# Fitting a nanobody to the helices of FliT

The site on the bacterial flagellar protein FliT poses a problem of mixed chemistry. Its helices display leucines and aromatic rings beside amides and charges, so a binder must cover greasy surface without stranding polar groups. Every structure and binding effect described here comes from computation, and none from experiment.

Target sequence: MSISARYRELVAETENLQRRLSREQDEGLVRFANRLSRAVVTLAELREGVGEIPQMHLERELTPVLLRAHNQIDRVRVELEEQAADWAGRLWNLQQTIYRLLNDL

Starting nanobody: QVQLQESGGGLVQAGGSLRLSCAASGNTSSIKSSGWYRQAPGKEREFVASIASTGFTFYADSVKGRFTISRDNAKNTVYLQMNSLKPEDTAVYYCAVGGRLFLMPEGAPDYWGQGTQVTVSS

Here is the predicted structure of the unmutated complex.
């Protein structure tokens, strides 16, 4: 699977997790969805253009965006750890996808 | 080929501190990330901490704020300072290194140490 396809899948999964978190019945959890949306916005900025980035520029163009999104996700995950460990685990898995992508650039 | 030698494990009371060291030898120029995993009896090996050649550090949630990873490039040695130790930290600690910047994904570590026992008594 190409880097651009993997990037778009990451965007889609982040959106899916944000949407599912926003629909939780516990209002204490719903406010974390608003914070997770920052990572969705960050990643989505390159969604349409990632397929046009030349291979030799992928690392330079994607690395700062992926690291920013990672940090936005991590802040939410840390706060969820004590309240909703299952959600923190889902965000940890999403971060593993980011690390794999960064390792493959 | 890279060889890793851990040291600094032992028995310590809860609340105490230990410093683990991992000296790397051999073809160390290919190493881009170094770190620590641990395995408690009956459990799977789990990520503890890593440091990339860029200086970025990563920690498992269970150790954040208590453990600090650092590196001495002149000695090709990575350290894990473990403070405020708890009985739950009891495990065999393994040094790991890899040729990729992020050690955490499955399969990213290329070389492993033999392990050093850390035992935290209550």
């Amino acid at each position: 699977m190409s880097i651009s396809a993997r990037y778009r899948e990451l965007v889609a999964e982040t959106e899916n997790l944000q949407r599912r978190l926003s629909r939780e019945q516990d209002e204490g959890l719903v406010r974390f969805a608003n914070r997770l949306s920052r990572a969705v916005v960050t990643l989505a900025e390159l969604r349409e253009g990632v397929g046009e980035i030349p291979q030799m520029h992928l690392e330079r163009e994607l690395t700062p965006v992926l690291l920013r999104a990672h940090n936005q996700i991590d802040r939410v995950r840390v706060e969820l750890e004590e309240q909703a460990a299952d959600w923190a685990g889902r965000l940890w898995n999403l971060q593993q996808t980011i690390y794999r992508l960064l390792n493959d650039l | 080929q890279v060889q890793l030698q851990e040291s600094g494990g032992g028995l310590v009371q809860a609340g105490g501190s230990l410093r683990l060291s991992c000296a790397a030898s051999g073809n160390t120029s290919s190493i881009k990330s170094s770190g620590w995993y641990r395995q408690a009896p009956g459990k799977e090996r789990e990520f503890v901490a890593s440091i990339a050649s860029t200086g970025f550090t990563f920690y498992a949630d269970s150790v954040k704020g208590r453990f600090t990873i650092s590196r001495d490039n002149a000695k090709n040695t990575v350290y894990l300072q473990m403070n405020s130790l708890k009985p739950e930290d009891t495990a065999v600690y393994y040094c790991a290194v890899g040729g990729r910047l992020f050690l955490m994904p499955e399969g990213a570590p290329d070389y492993w140490g033999q392990g050093t026992q850390v035992t935290v008594s209550s």

Numbering runs sequentially along each chain, without an antibody scheme. At the start, the binder's CDR3 loop lies against target Tyr99, Arg100, Leu102 and Asn103, while framework Asp61 forms a salt bridge with target Arg77. Swaps always refer to the binder. Each candidate is built on the baseline, the best design so far, and its swaps carry forward only if it becomes the new baseline.

## CDR3 and neighbouring Phe58

Binder Phe58, in CDR2, grazes target Tyr99. Binder Met104 rests on that ring, and binder Phe102 lies against target Tyr99, Leu102 and Asn103. Is it true that F58H+F102R+M104F would impair recognition?

True: predicted recognition is impaired, and no reliable bound structure emerges. Arginine may suit the largely nonpolar patch poorly, but the three swaps cannot be separated.

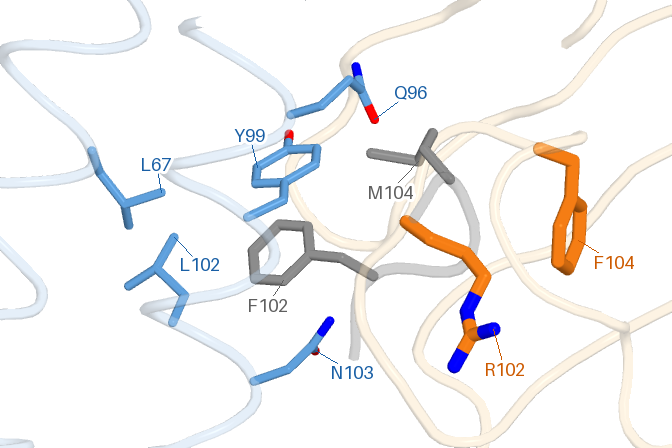
F102R and M104F near target Tyr99, Leu102 and Asn103, with old side chains gray, new ones orange and target residues blue. In every panel, a dashed line is a polar contact in that particular model; the discussion ignores those that don't recur across predictions.

Binder Arg100 hydrogen-bonds to the backbone of target Asn103 and pairs with target Asp104, while binder Pro105 touches target Tyr99 and Arg100. Would F58D+R100K+P105D leave the nanobody binding FliT better or worse?

Much worse, in the prediction, with no dependable placement. Putting carboxylates in place of both Phe58 and Pro105 beside the target's tyrosine may cost too much in lost hydration.

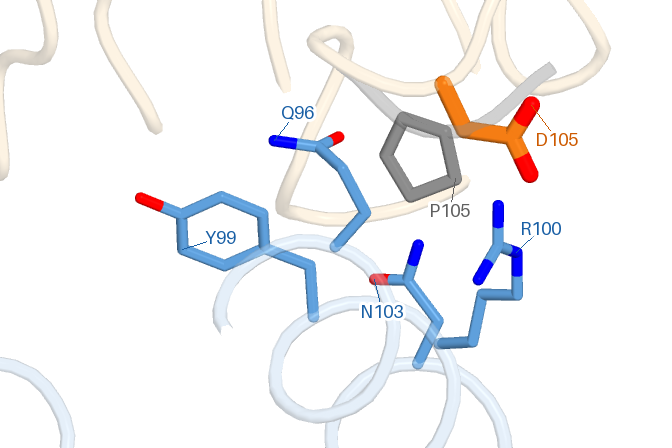
P105D, laid onto the baseline pose, near target Gln96, Tyr99 and Arg100.

Binder Leu101 only brushes target Asn103, whereas binder Phe102 hydrogen-bonds to it through the main chain. Does F58I+L101P+F102L undermine what the baseline does well?

Yes, modelled binding weakens and the pose becomes uncertain. Proline removes a backbone NH and could distort this stretch, though either accompanying swap might contribute.

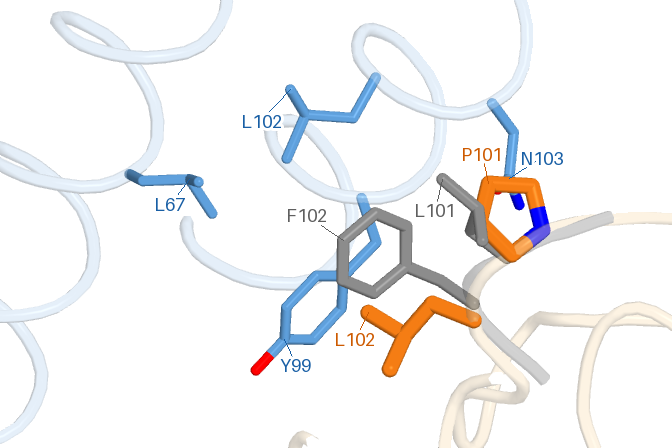
L101P and F102L, laid onto the baseline pose, near target Tyr99, Leu102 and Asn103.

Suppose M104P alone replaces the methionine resting on target Tyr99. Would recognition suffer?

It would, according to the prediction, which finds no convincing pose. In this version of the loop, proline may be too short or rigid to stand in for methionine.

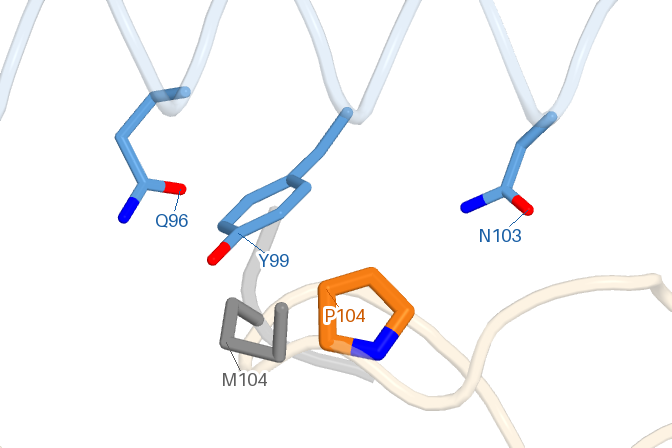
M104P beside target Gln96, Tyr99 and Asn103.

L101F puts a ring where leucine skims target Asn103. Is the result a better or worse binder?

Worse, as computed. The complex is too uncertain for contacts to explain why, though this loop may have trouble seating the ring.

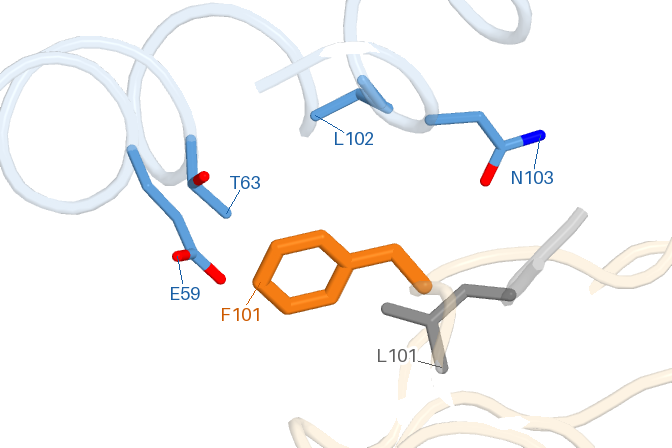
L101F near target Thr63, Leu102 and Asn103.

F58N+R100K+P105S alters both rings near target Tyr99 and the arginine bonded to target Asn103. Does it undercut the baseline?

Yes, predicted binding falls, again without a trustworthy pose. Small polar residues may cover the tyrosine poorly, and the lysine's own effect cannot be read from this mixture.

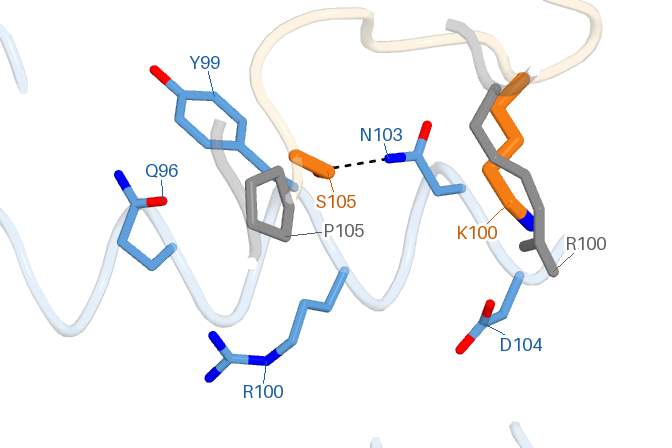
R100K and P105S near target Tyr99, Arg100, Asn103 and Asp104.

F102V shrinks the side chain lying against target Tyr99, Leu102 and Asn103. Is it true that this impairs recognition?

Not true: predicted recognition improves greatly, and this becomes the baseline. Valine still touches target Tyr99 and Leu102 and keeps the backbone hydrogen bond to Asn103. Binder Leu101 adds its own backbone bond to that asparagine, and binder Lys32 pairs with target Glu59, although binder Pro105 leaves target Arg100. A compact, β-branched residue probably lets the main chain settle against the helix.

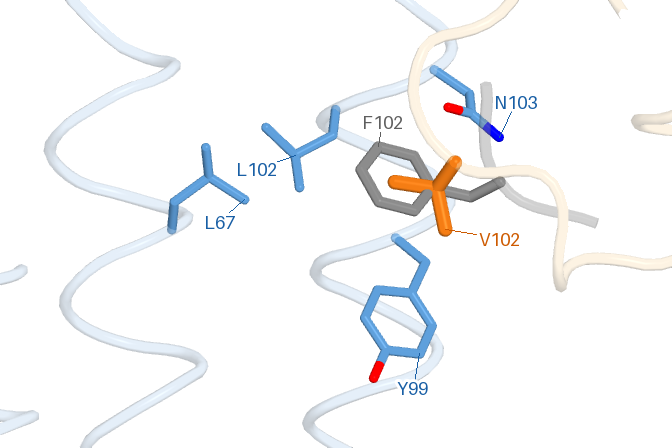
F102V among target Leu67, Tyr99, Leu102 and Asn103.

## The loop around target Asn103

With valine next door, binder Leu101 holds target Asn103 through its backbone. Would a candidate carrying L101F now bind the target better or worse than the baseline?

Far worse, by prediction. The ring reaches target Leu67 and the hydrogen bond survives, but the binder shifts position. Accommodating the ring in this setting seems to disturb the wider fit.

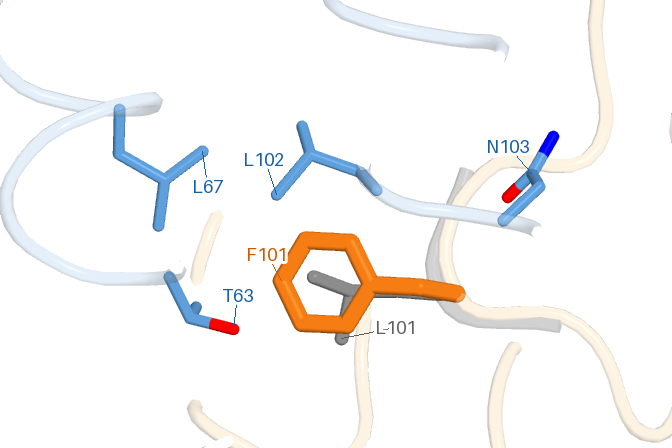
L101F near target Thr63, Leu67, Leu102 and Asn103.

Binder Phe56, in CDR2, leans on target Leu67 and Asn71, while binder Val102 and Pro105 both meet target Tyr99. Does F56S+V102A+P105T erode the baseline's performance?

Yes, computed binding drops sharply and no credible pose remains. Each swap makes its position less hydrophobic, so the combined loss of nonpolar contact is a plausible cause.

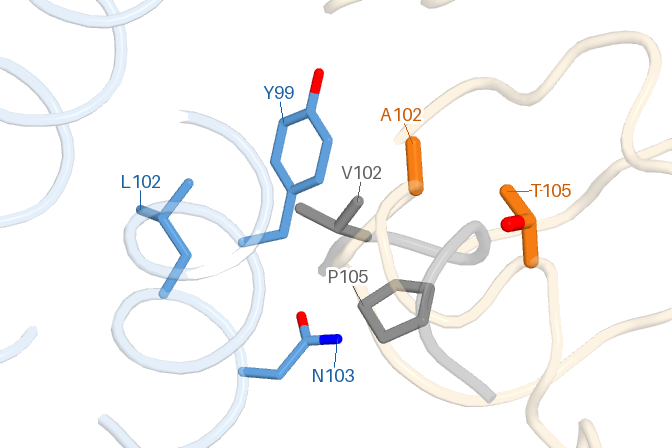
V102A and P105T, laid onto the baseline pose, near target Tyr99, Leu102 and Asn103.

Binder Arg100, Leu101 and Val102 all engage target Asn103, and the valine also touches target Tyr99 and Leu102. Would R100K+L101W+V102I harm recognition?

Yes, severely in the model. Tryptophan spreads over target Thr63, Leu67, Tyr99 and Leu102, but isoleucine keeps only the tyrosine contact. The binder moves, and its Lys32, Asp61 and Lys64 lose salt bridges to target Glu59, Arg77 and Asp74, respectively. Added bulk may be prying the rest of the interface out of place.

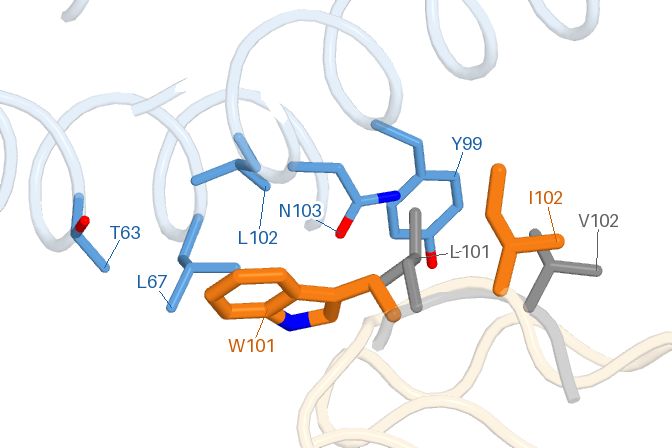
L101W and V102I, with the old binder laid onto the new pose, near target Thr63, Leu67, Tyr99 and Leu102.

L101K brings a charge to the position whose backbone bonds to target Asn103. Would this candidate bind better or worse than the baseline?

It is predicted to bind much worse. Lysine keeps that bond, adds one to the backbone of target Leu105 and pairs with target Glu59, but binder Lys32 loses that same glutamate. The salt bridge merely changes hands, perhaps at the cost of dehydrating another charge.

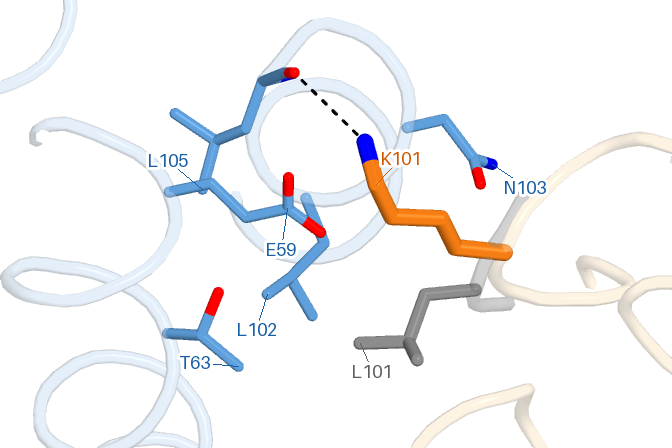
L101K near target Glu59, Asn103 and Leu105.

In this baseline, binder Arg100 simply rests against target Asn103. Does R100K alone undermine the interaction?

No, it builds on it: predicted binding improves, making this the baseline. Lysine keeps the contact and hydrogen-bonds to the asparagine's backbone. Its compact charged tip may reach that carbonyl more easily than arginine's broad one.

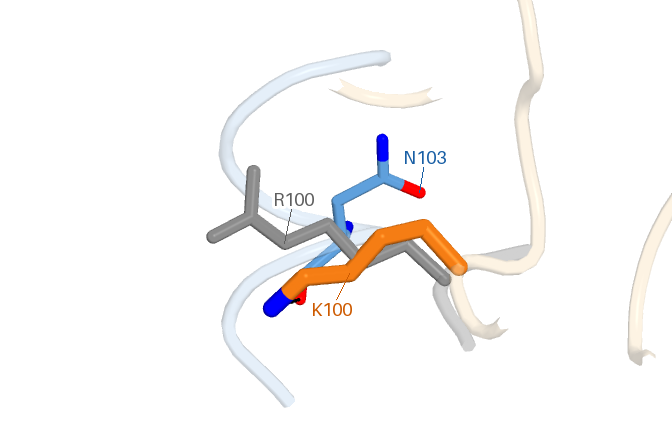
R100K beside target Asn103.

## Around target Tyr99

Binder Met104 still lies on target Tyr99. Is it true that M104P would impair recognition in this setting?

True, and the predicted loss is large. Proline hardly reaches the tyrosine, and a new salt bridge from binder Glu106 to target Arg100 apparently cannot compensate.

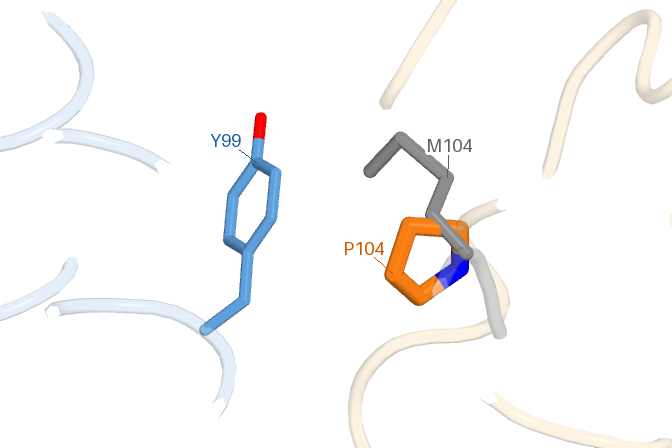
M104P beside target Tyr99.

Binder Phe58 now sits against both target His70 and Tyr99. Does F58L give a better or worse binder?

A worse one, computationally. Leucine retains the tyrosine but loses the histidine, and binder Phe56 comes away from target Asn71. Binder Asp61 no longer sits close to the like-charged target Asp74, but that relief seems insufficient to offset the thinner packing.

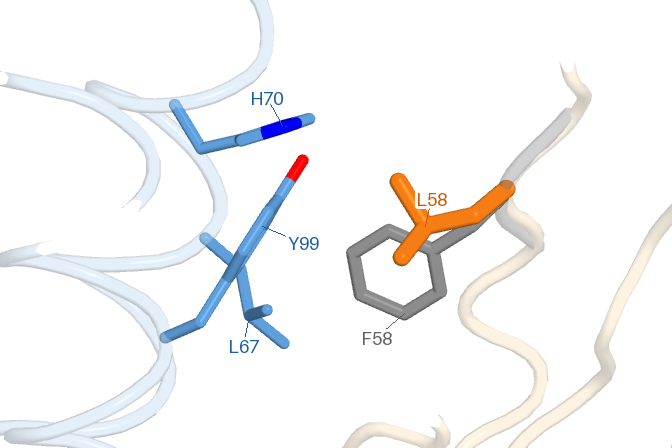
F58L near target Leu67, His70 and Tyr99.

Binder Phe58, Val102 and Pro105 all contact target Tyr99. Does F58Y+V102A+P105R undermine this arrangement?

Yes, expected binding falls steeply, and the binder cannot be placed with confidence. Trimming the valine or substituting a long cation for proline could be responsible, but no swap is tested alone.

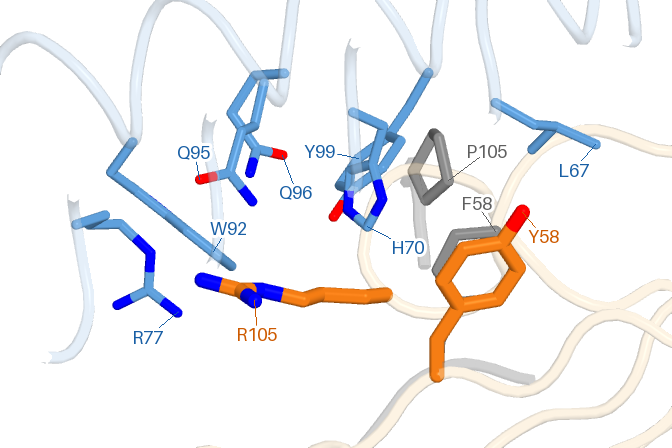
F58Y and P105R, laid onto the baseline pose, near target His70, Trp92, Gln96 and Tyr99.

Binder Gly98, in CDR3, has no persistent contact with the target. Would G98S impair recognition?

It would, greatly, in the prediction. Serine makes no lasting contact either, yet binder Pro105 leaves target Tyr99 and binder Met104 picks up target Arg100. Glycine probably permits a loop shape that a side chain disrupts.

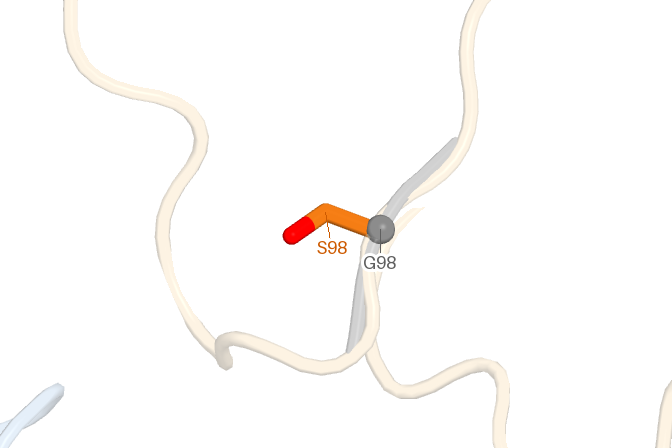
G98S, with no target residue close enough to be drawn.

Binder Phe56 covers target Leu67 and Asn71, while binder Phe58 and Pro105 flank target Tyr99. With F56V+F58L+P105Q, would the nanobody hold FliT better or worse?

Far worse, as modelled. Glutamine stays on the tyrosine and hydrogen-bonds to target Gln96, but the smaller CDR2 residues give up target Asn71 and His70. The new bond may not repay the lost packing and loop rigidity.

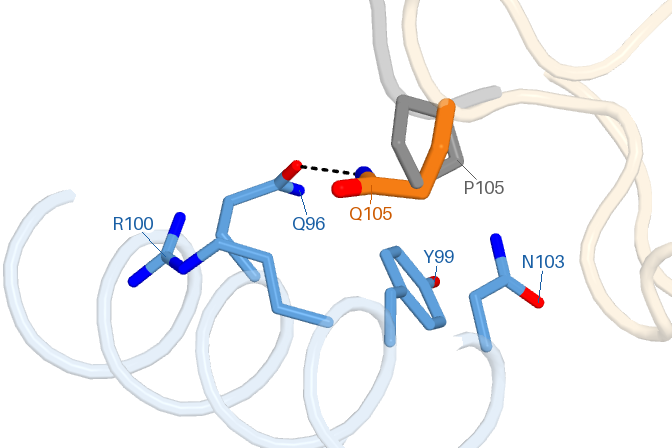
P105Q near target Gln96, Tyr99 and Arg100.

Binder Phe58 meets target His70 and Tyr99, binder Leu101 bonds to target Asn103, and binder Met104 rests on the tyrosine. Does F58L+L101F+M104P undermine the baseline?

No, predicted binding improves, and all three swaps are kept. Binder Leu58 and Pro104 both touch target Tyr99. Binder Phe101 nestles against target Thr63, Leu67 and Leu102 while preserving its backbone bond. Binder Pro105 and Glu106 now reach target Trp92, the glutamate through a hydrogen bond. Binder Lys32 loses its salt bridge, and binder Phe56 leaves target Asn71.

Each swap lowered predicted binding when tried alone, although L101F was never tested singly with Lys100 present. Together they may reseat the loops so that the new ring fits, but none can claim the credit.

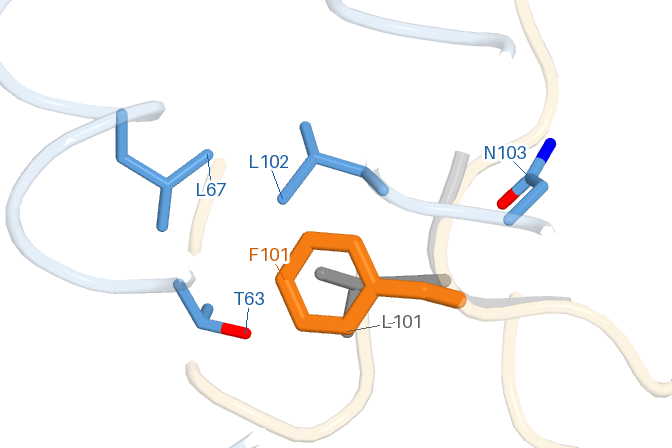
L101F against target Thr63, Leu67, Leu102 and Asn103.

## The whole interface

The best design overall carries F58L+R100K+L101F+F102V+M104P. It has a confidently modelled interface and is predicted to bind far better than the starting nanobody.

Its sequence: QVQLQESGGGLVQAGGSLRLSCAASGNTSSIKSSGWYRQAPGKEREFVASIASTGFTLYADSVKGRFTISRDNAKNTVYLQMNSLKPEDTAVYYCAVGGKFVLPPEGAPDYWGQGTQVTVSS

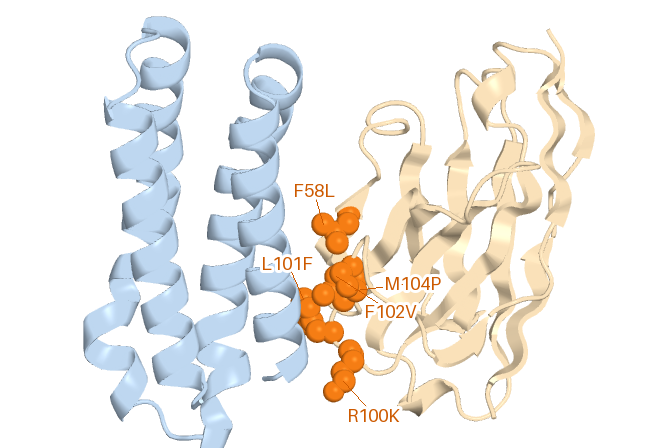
The whole final complex, with the target pale blue, the binder pale orange and side chains that differ from the start as orange spheres.

The predictions favor nonpolar cover for target Tyr99, supplied by binder Leu58, Val102, Pro104 and Pro105, with the main chain at binder 101 and 102 hydrogen-bonded to target Asn103. The clearest single preferences are compact valine at 102, lysine over arginine at 100, and glycine over serine at 98.

Around this core, binder Phe56 covers target Leu67 and His70, and binder Phe101 fills the patch at target Thr63, Leu67 and Leu102. Binder Glu106 bonds to target Trp92, while framework Asp61 and Lys64 pair with target Arg77 and Asp74.

The predictions disfavor lysine at binder 101, and combinations that shrink Phe56, cut Val102 to alanine or make Pro105 polar or charged. They also warn against adopting Leu58, Phe101 or Pro104 piecemeal, since these are favored only as a set.